The target is a DUF4160 domain-containing protein from Cyanobacteriota. Its binding site combines a loop of acidic and nonpolar residues, the strand that follows it, and one face of a helix.

Target sequence: MSKVLEDRKNNLFIYIYSDDHLPPHVHVFVGRKKSRSDKDIKISIGNDAIAPEILAAHPKIKNTDIRKAWELVADHQDELLIKWEEIHGSEKMEKGDH

The starting design is an 83-residue helical minibinder: MLSRRIRRAAYSLKRFLERMAREDPELFGEMAKAAEAFLRTGILPDEVFEEYLRKLPGDSLARKTIEWYLRYLRRELARQRAQ

A model of the two together, with the target as the first chain:
């Protein structure tokens, strides 16, 4: 797994796990991640003309943090898709979508 | 004629609005119809979206999602006209 983006002002940290499957998605943590079991927000990055979507969020995460996480992903969509492809290989993802 | 990218985004927006309208048809139903009309006519009905977006809290995730799609659609329509 790799930390791929951070927003220290809002205390948000974005990770991509190498063992995750499609669709392209990220795990966003409020505060520095300490273990894989920490509470997270799973957000699909979107693909092409599709907005990011909350896939799952731990119930104890505040709605304001979920919104800020969504905004962070939306603002960096192209960068996050590139990072996803670097970690998972773009060839498999592209062929699967076609 | 709408490009594949524009149609995909508009269809995704319509699907999102239909999901939201299941819980609040008064607030989201007209925007879902507007997205469908855009797909049929190629004319984005900005007036409808502007009216109903004002009814949503400025900070709501639903409003931000709709605004993301509208920004995308406007940008892509402008790009298509420039070609």
């Amino acid at each position: 797994m790799s930390k791929v983006l951070e927003d220290r002002k809002n205390n948000l940290f974005i990770y991509i796990y190498s063992d995750d499957h499609l669709p392209p998605h990220v795990h966003v943590f409020v505060g520095r991640k300490k273990s894989r079991s920490d509470k997270d927000i799973k957000i699909s990055i979107g693909n092409d003309a599709i907005a990011p979507e909350i896939l799952a969020a731990h119930p104890k995460i505040k709605n304001t943090d979920i919104r800020k996480a969504w905004e962070l992903v939306a603002d960096h969509q192209d960068e996050l898709l590139i990072k996803w492809e670097e970690i998972h290989g773009s060839e498999k993802m592209e062929k699967g979508d076609h | 004629m709408l490009s594949r990218r524009i149609r995909r985004a508009a269809y995704s927006l319509k699907r999102f609005l239909e999901r939201m309208a299941r819980e609040d048809p008064e607030l989201f139903g007209e925007m879902a119809k507007a997205a469908e009309a855009f797909l049929r006519t190629g004319i984005l009905p900005d007036e409808v979206f502007e009216e109903y977006l004002r009814k949503l809290p400025g900070d709501s995730l639903a409003r931000k999602t709709i605004e993301w799609y509208l920004r995308y659609l406007r940008r892509e329509l402008a790009r298509q006209r420039a070609q």

Each step mutates the baseline, the best binder so far, and is compared with it. All structures and binding effects here are computed predictions rather than measurements.

## Step 1: Position 9

Q: What does Ala9Val do in the binder's first helix?

A: Predicted binding is sharply reduced, so Ala9 stays. The alanine rests against target Ala49, while the valine variant has no reliable placement. Valine is bulkier, but this contact alone does not explain the loss.

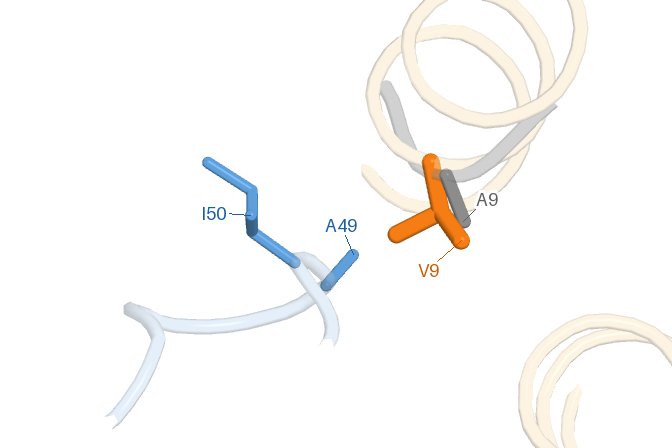
Ala9Val overlaid on the baseline pose near target Ala49 and Ile50, with the old side chain gray, the new one orange and target residues blue. Throughout, dashed lines are the polar contacts of just the one model drawn; the text follows the consensus of the predictions, so the two can differ.

## Step 2: Positions 12, 59 and 64

Q: How do Ser12Phe in helix 1, Asp59Asn in a loop and Lys64Tyr in helix 4 fare together?

A: They reduce predicted binding and are dropped. Phe12 gains packing against target Ile50, but the neutral Asn59 and Tyr64 lose salt bridges to target Arg67 and Glu71, respectively. Those losses may outweigh the added packing.

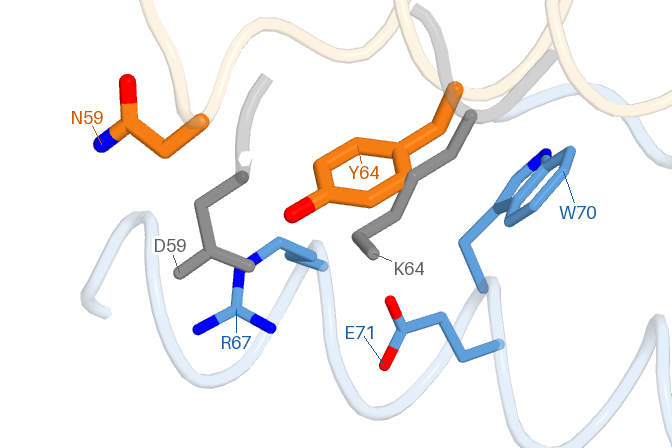
Lys64Tyr and Asp59Asn beside target Arg67, Trp70 and Glu71.

## Step 3: Position 61

Q: What happens with Leu61Met in helix 4?

A: Predicted binding is reduced, and leucine remains. Leu61 lies against target Trp70, whereas the variant's position is uncertain. A branched side chain may fit here better than flexible methionine.

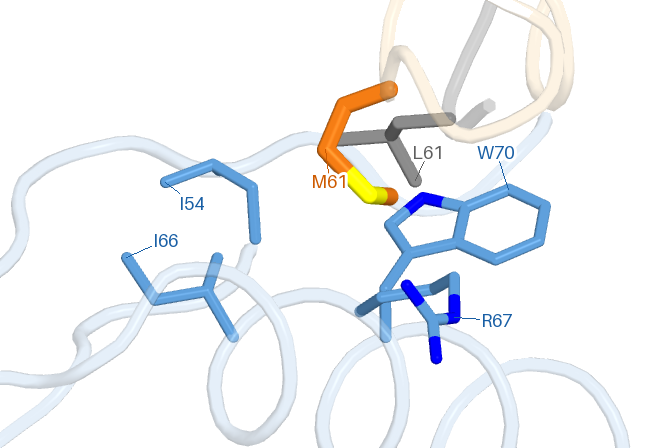
Leu61Met with target Ile54, Ile66, Arg67 and Trp70.

## Step 4: Positions 9, 59 and 64

Q: What about Ala9Pro, Asp59Ser and Lys64Gln?

A: The trio greatly reduces predicted binding and is discarded. No dependable complex emerges. Proline may distort helix 1 beside target Ala49, and the other mutations remove the charges that pair with target Arg67 and Glu71.

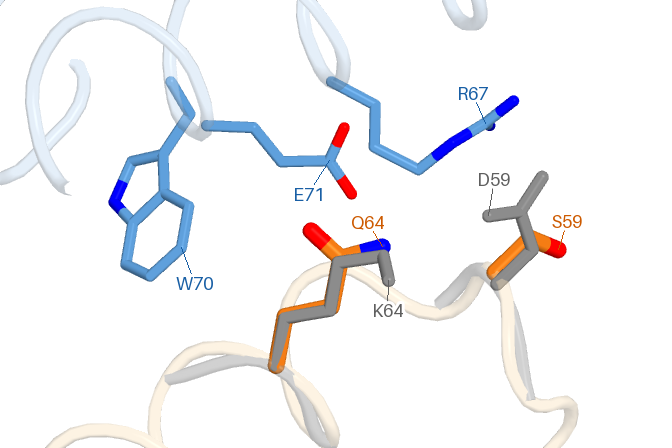
Lys64Gln and Asp59Ser overlaid on the baseline pose near target Arg67, Trp70 and Glu71.

## Step 5: Position 38

Q: How does Phe38Leu in helix 2 affect the design?

A: Predicted binding is improved, making this the new baseline. Neither side chain keeps in contact with the target. Elsewhere, binder Leu61 gains packing with target Ile54, while binder Arg8 loses its packing with target Ala49. The smaller residue may act indirectly, changing how the helices settle.

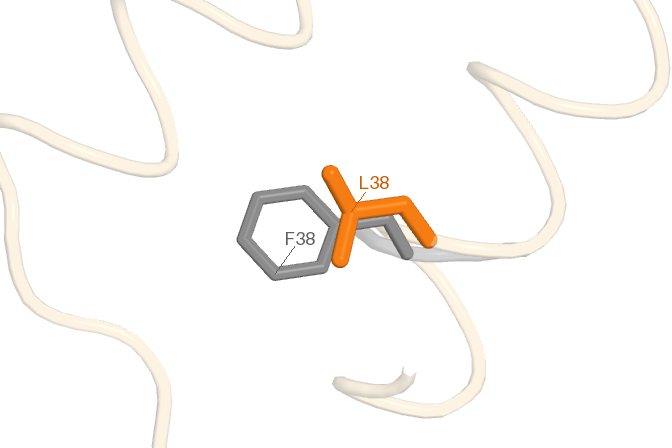
Phe38Leu, with no target residue close enough to draw.

## Step 6: Positions 5, 19 and 72

Q: What follows from Arg5Gly and Arg19His in helix 1, plus Tyr72His in helix 4?

A: Predicted binding is strongly reduced, and the baseline stands. The arginines form salt bridges with target Asp48 and Glu53, and Tyr72 meets target Asp48 and Ala49. The variant cannot be placed reliably, perhaps because it sheds positive charge and puts flexible glycine in a helix.

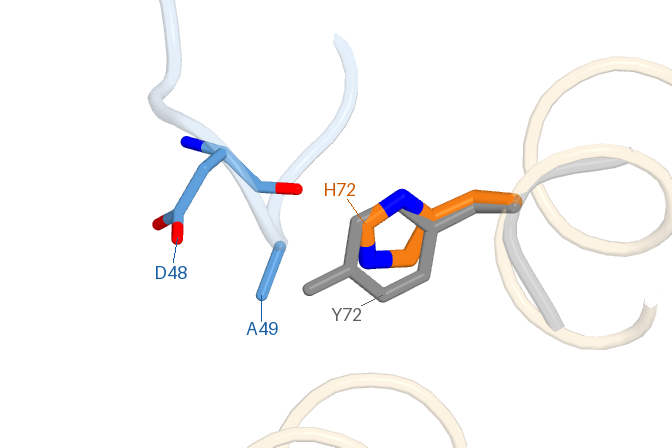
Tyr72His overlaid on the baseline pose near target Asp48 and Ala49.

## Step 7: Positions 61, 65 and 69

Q: What do Leu61Asp, Thr65Ile and Tyr69Lys do along helix 4?

A: They reduce predicted binding severely and are set aside. In the baseline, Leu61 meets target Ile54 and Trp70, Tyr69 covers target Ile50 and Ala51, and Thr65 only grazes the surface. The variant has no clear binding mode, plausibly because charges suit these nonpolar patches poorly.

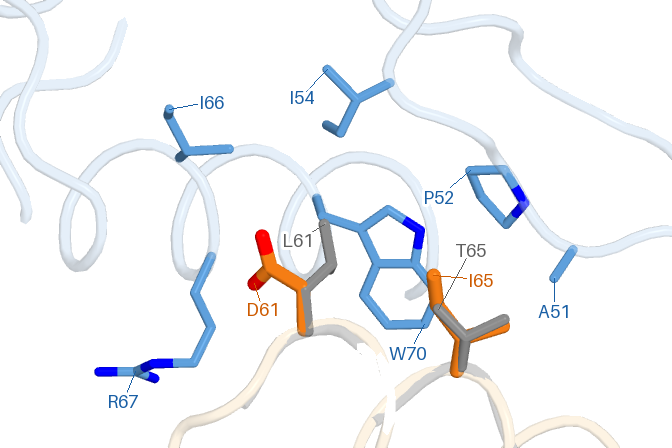
Leu61Asp and Thr65Ile overlaid on the baseline pose near target Ala51, Ile54 and Trp70.

## Step 8: Position 69

Q: What is the effect of Tyr69Phe?

A: Predicted binding is greatly reduced, so tyrosine stays. Tyr69 both packs against the target loop and hydrogen-bonds to the backbone of target Ala51. Phenylalanine lacks only the hydroxyl, yet gives no trustworthy complex, suggesting that this bond helps anchor the binder.

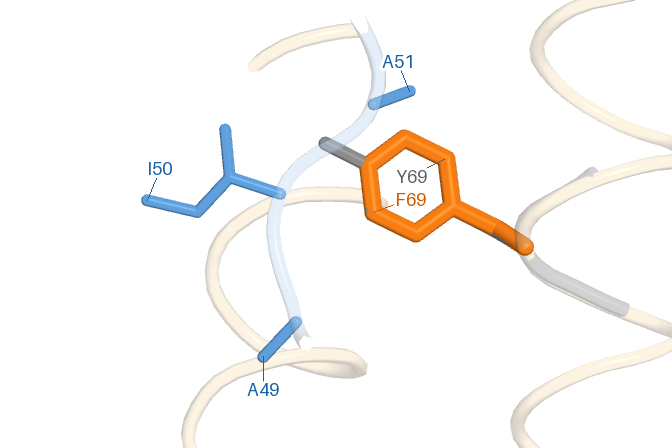
Tyr69Phe overlaid on the baseline pose near target Ala49, Ile50 and Ala51.

## Step 9: Positions 11, 31 and 61

Q: How do Tyr11Glu in helix 1, Met31Leu in helix 2 and Leu61Ile fare?

A: Together they improve predicted binding, and all enter the baseline. Ile61 keeps leucine's contacts with target Ile54 and Trp70 and also reaches target Ile66 and Arg67. Binder positions 11 and 31 make no lasting target contact before or after, but could contribute through the fold.

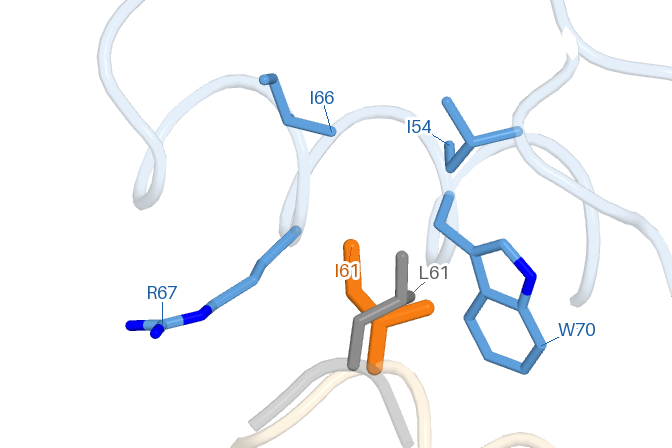
Leu61Ile among target Ile54, Ile66, Arg67 and Trp70.

## Step 10: Position 60

Q: What does Ser60Asp do in the loop before helix 4?

A: Predicted binding is essentially unchanged, and Ser60 is retained. Neither residue engages the target consistently, which may be why the extra charge matters little.

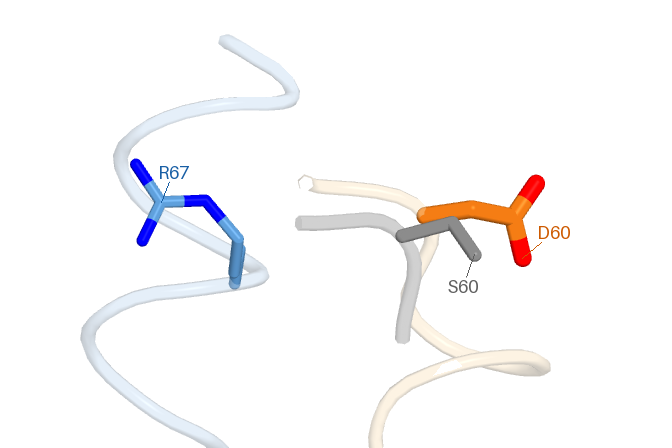
Ser60Asp near target Arg67.

## Step 11: Position 72

Q: What happens with Tyr72Gln?

A: This mutation improves predicted binding and is carried forward. Tyrosine lies against target Asp48 and Ala49, while glutamine merely brushes Asp48. Meanwhile, binder Ser12 gains a hydrogen bond to the backbone of target Ala49. Removing the ring may let that loop sit better against helix 1.

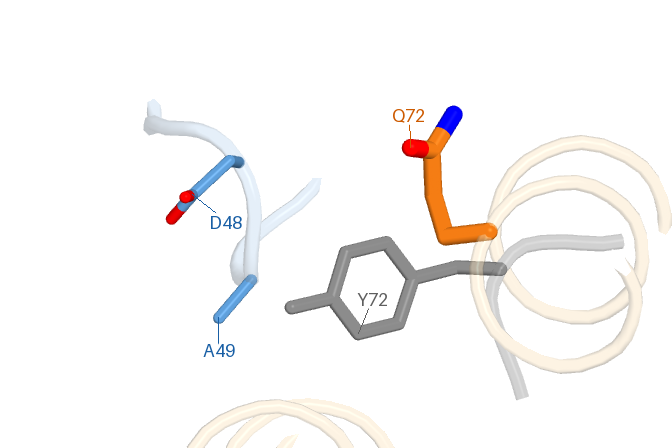
Tyr72Gln beside target Asp48 and Ala49.

## Step 12: Positions 8, 12 and 19

Q: What do Arg8Lys, Ser12Asn and Arg19Lys do in helix 1?

A: They leave predicted binding about the same, so the baseline holds. Lys8 still meets target Ala49, Asn12 keeps the backbone hydrogen bond while adding contact with target Ile50, and Lys19 preserves the salt bridge to target Glu53. Similar chemistry appears to do the same jobs.

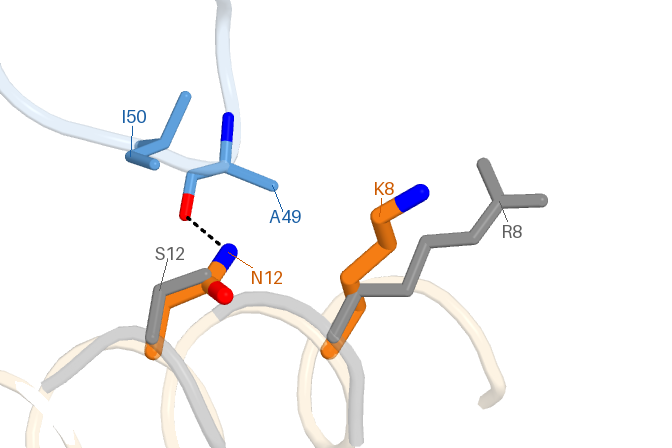
Ser12Asn and Arg8Lys beside target Ala49 and Ile50.

## Step 13: Position 61

Q: What comes of the reversal Ile61Leu?

A: Predicted binding is roughly unchanged, and Ile61 stays. Leucine keeps contact with target Ile54 and Trp70 but gives up Ile66 and Arg67. Those extra contacts seem dispensable, hinting that the other mutations in step 9 contributed to its gain.

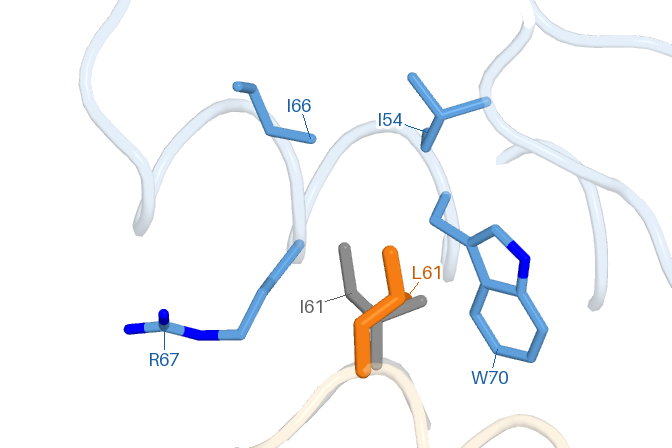
Ile61Leu with target Ile54, Ile66, Arg67 and Trp70.

## Step 14: Position 69

Q: How does Tyr69Lys fare alone?

A: It sharply reduces predicted binding and is rejected. The variant's placement is unreliable. Charged, flexible lysine probably cannot reproduce tyrosine's packing against target Ile50 and Ala51 together with its backbone hydrogen bond.

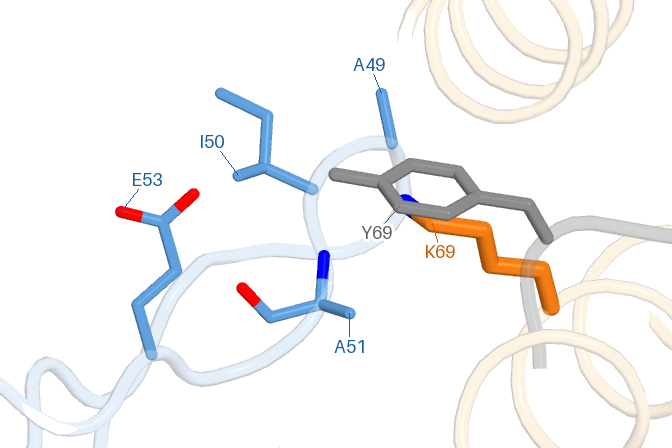
Tyr69Lys near target Ala49, Ile50, Ala51 and Glu53.

## Step 15: Positions 12, 19 and 72

Q: What about Ser12Thr, Arg19Tyr and Gln72His?

A: Predicted binding is heavily reduced, and none is kept. The complex becomes uncertain. Tyr19 cannot form the salt bridge to target Glu53, Thr12 might disturb the hydrogen bond to target Ala49, and His72 returns a ring near target Asp48. Their effects cannot be separated here.

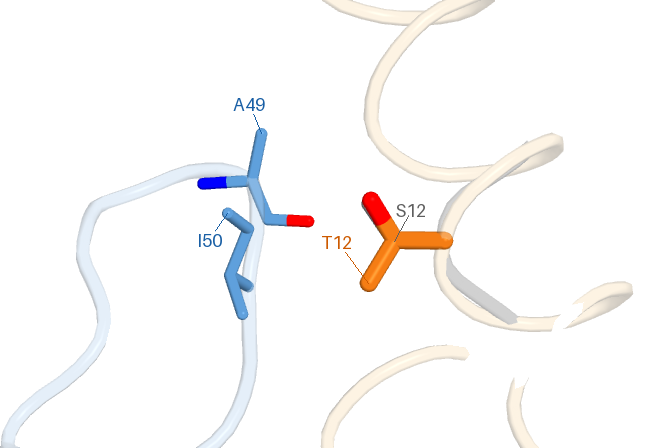
Ser12Thr overlaid on the baseline pose near target Ala49 and Ile50.

## Step 16: Position 68

Q: What is the effect of Trp68Met in helix 4?

A: The result is a large reduction in predicted binding, so Trp68 remains. Its broad ring covers target Ala49, Ile50 and Ala51. Methionine yields no convincing arrangement, probably because a slender chain cannot supply the same surface.

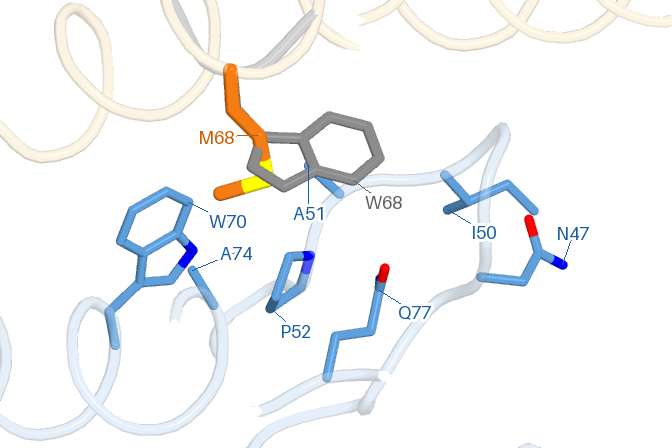
Trp68Met overlaid on the baseline pose near target Ile50, Ala51, Pro52 and Trp70.

## Step 17: Positions 19, 61 and 72

Q: What follows from Arg19Gln, Ile61Leu and Gln72Phe?

A: Predicted binding is greatly reduced, leaving the baseline in place. Gln19 loses the salt bridge to target Glu53, Leu61 retains only target Ile54 and Trp70, and Phe72 leans on target Asp48 and Ala49. Since Ile61Leu alone changes little, the lost charge, the added ring or both are likelier causes.

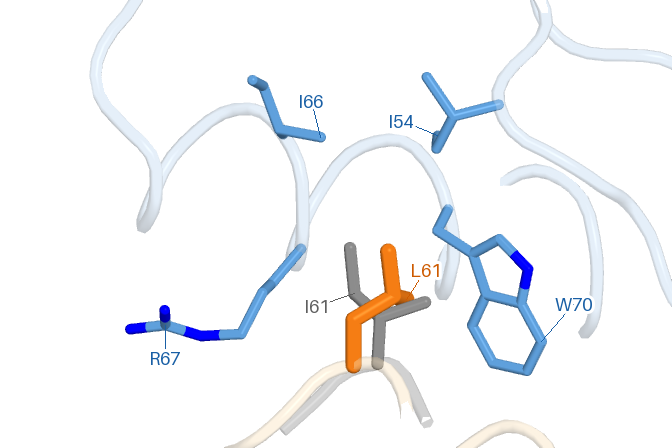
Ile61Leu beside target Ile54, Ile66, Arg67 and Trp70.

## Step 18: Positions 5, 9 and 49

Q: How do Arg5Leu and Ala9Ile fare alongside Phe49Leu in helix 3?

A: Predicted binding is improved, and all three join the baseline. Leu5 trades the salt bridge with target Asp48 for packing, and Ile9 maintains contact with target Ala49. Binder residue 49 has no persistent target contact either way.

Leu5 and Ile9, a helical turn apart, may form a nonpolar patch against the target loop, though no mutation can be credited alone. Isoleucine is larger than valine, so size alone is unlikely to explain step 1; the surrounding sequence may matter.

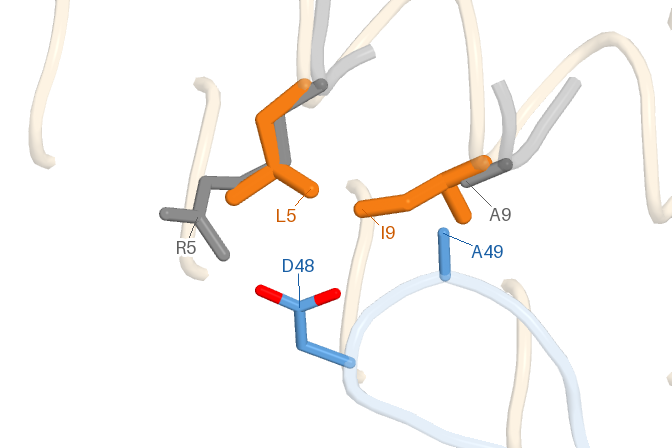
Ala9Ile and Arg5Leu beside target Asp48 and Ala49.

## Step 19: Positions 59, 68 and 72

Q: What happens with Asp59Glu, Trp68Met and Gln72Tyr?

A: They strongly reduce predicted binding and are not adopted. The binder sits differently. Glu59 loses touch with target Arg67, and Met68 leaves the target loop for Ile54, Arg67 and Trp70. Tyr72 lies along the target helix at Trp70, Glu71 and Ala74, hydrogen-bonding to its Asp75. Given step 16, losing the binder's tryptophan is a likely contributor.

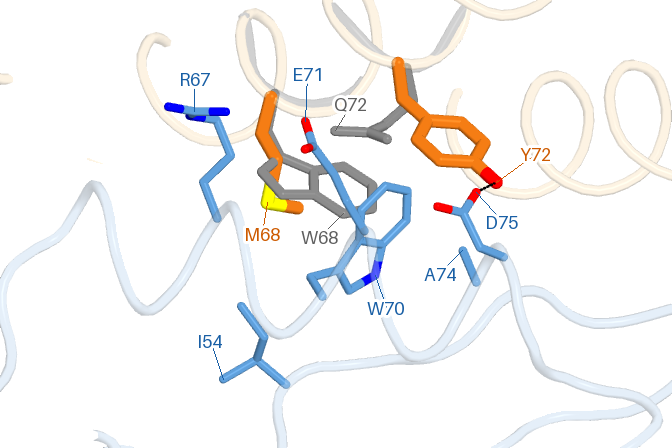
Trp68Met and Gln72Tyr, with the old binder overlaid on the new pose, near target Ile54, Arg67, Trp70 and Asp75.

## What this target wants

The best design comes from step 18, with predicted binding greatly improved over the start and a confidently modelled interface. It carries Arg5Leu, Ala9Ile, Tyr11Glu, Met31Leu, Phe38Leu, Phe49Leu, Leu61Ile and Tyr72Gln.

Final sequence: MLSRLIRRIAESLKRFLERMAREDPELFGELAKAAEALLRTGILPDEVLEEYLRKLPGDSIARKTIEWYLRQLRRELARQRAQ

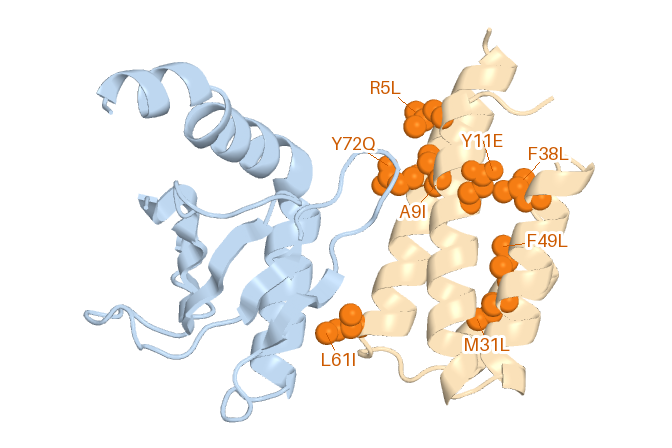
The final complex, with the target pale blue, the binder pale orange and side chains that differ from the start as orange spheres.

The predictions favor a binder that grips the target's Ala49 to Ala51 stretch with aromatic side chains: tryptophan at binder position 68, and tyrosine at 69 with its hydroxyl bonded to the backbone. Position 61 suits leucine or isoleucine against target Ile54 and Trp70.

Around that core, the favored designs have arginine or lysine at 19 facing target Glu53, a small hydrogen-bonding residue at 12, and glutamine rather than a ring at 72. They also carry nonpolar residues at 5 and 9 and retain Asp59 and Lys64 beside the target helix, though that evidence comes from combined mutations.

The predictions argue against replacing Trp68 or Tyr69, putting methionine at 61, or introducing valine alone at 9. Less directly, they discourage a charge at 61 and the loss of positive charge at 19.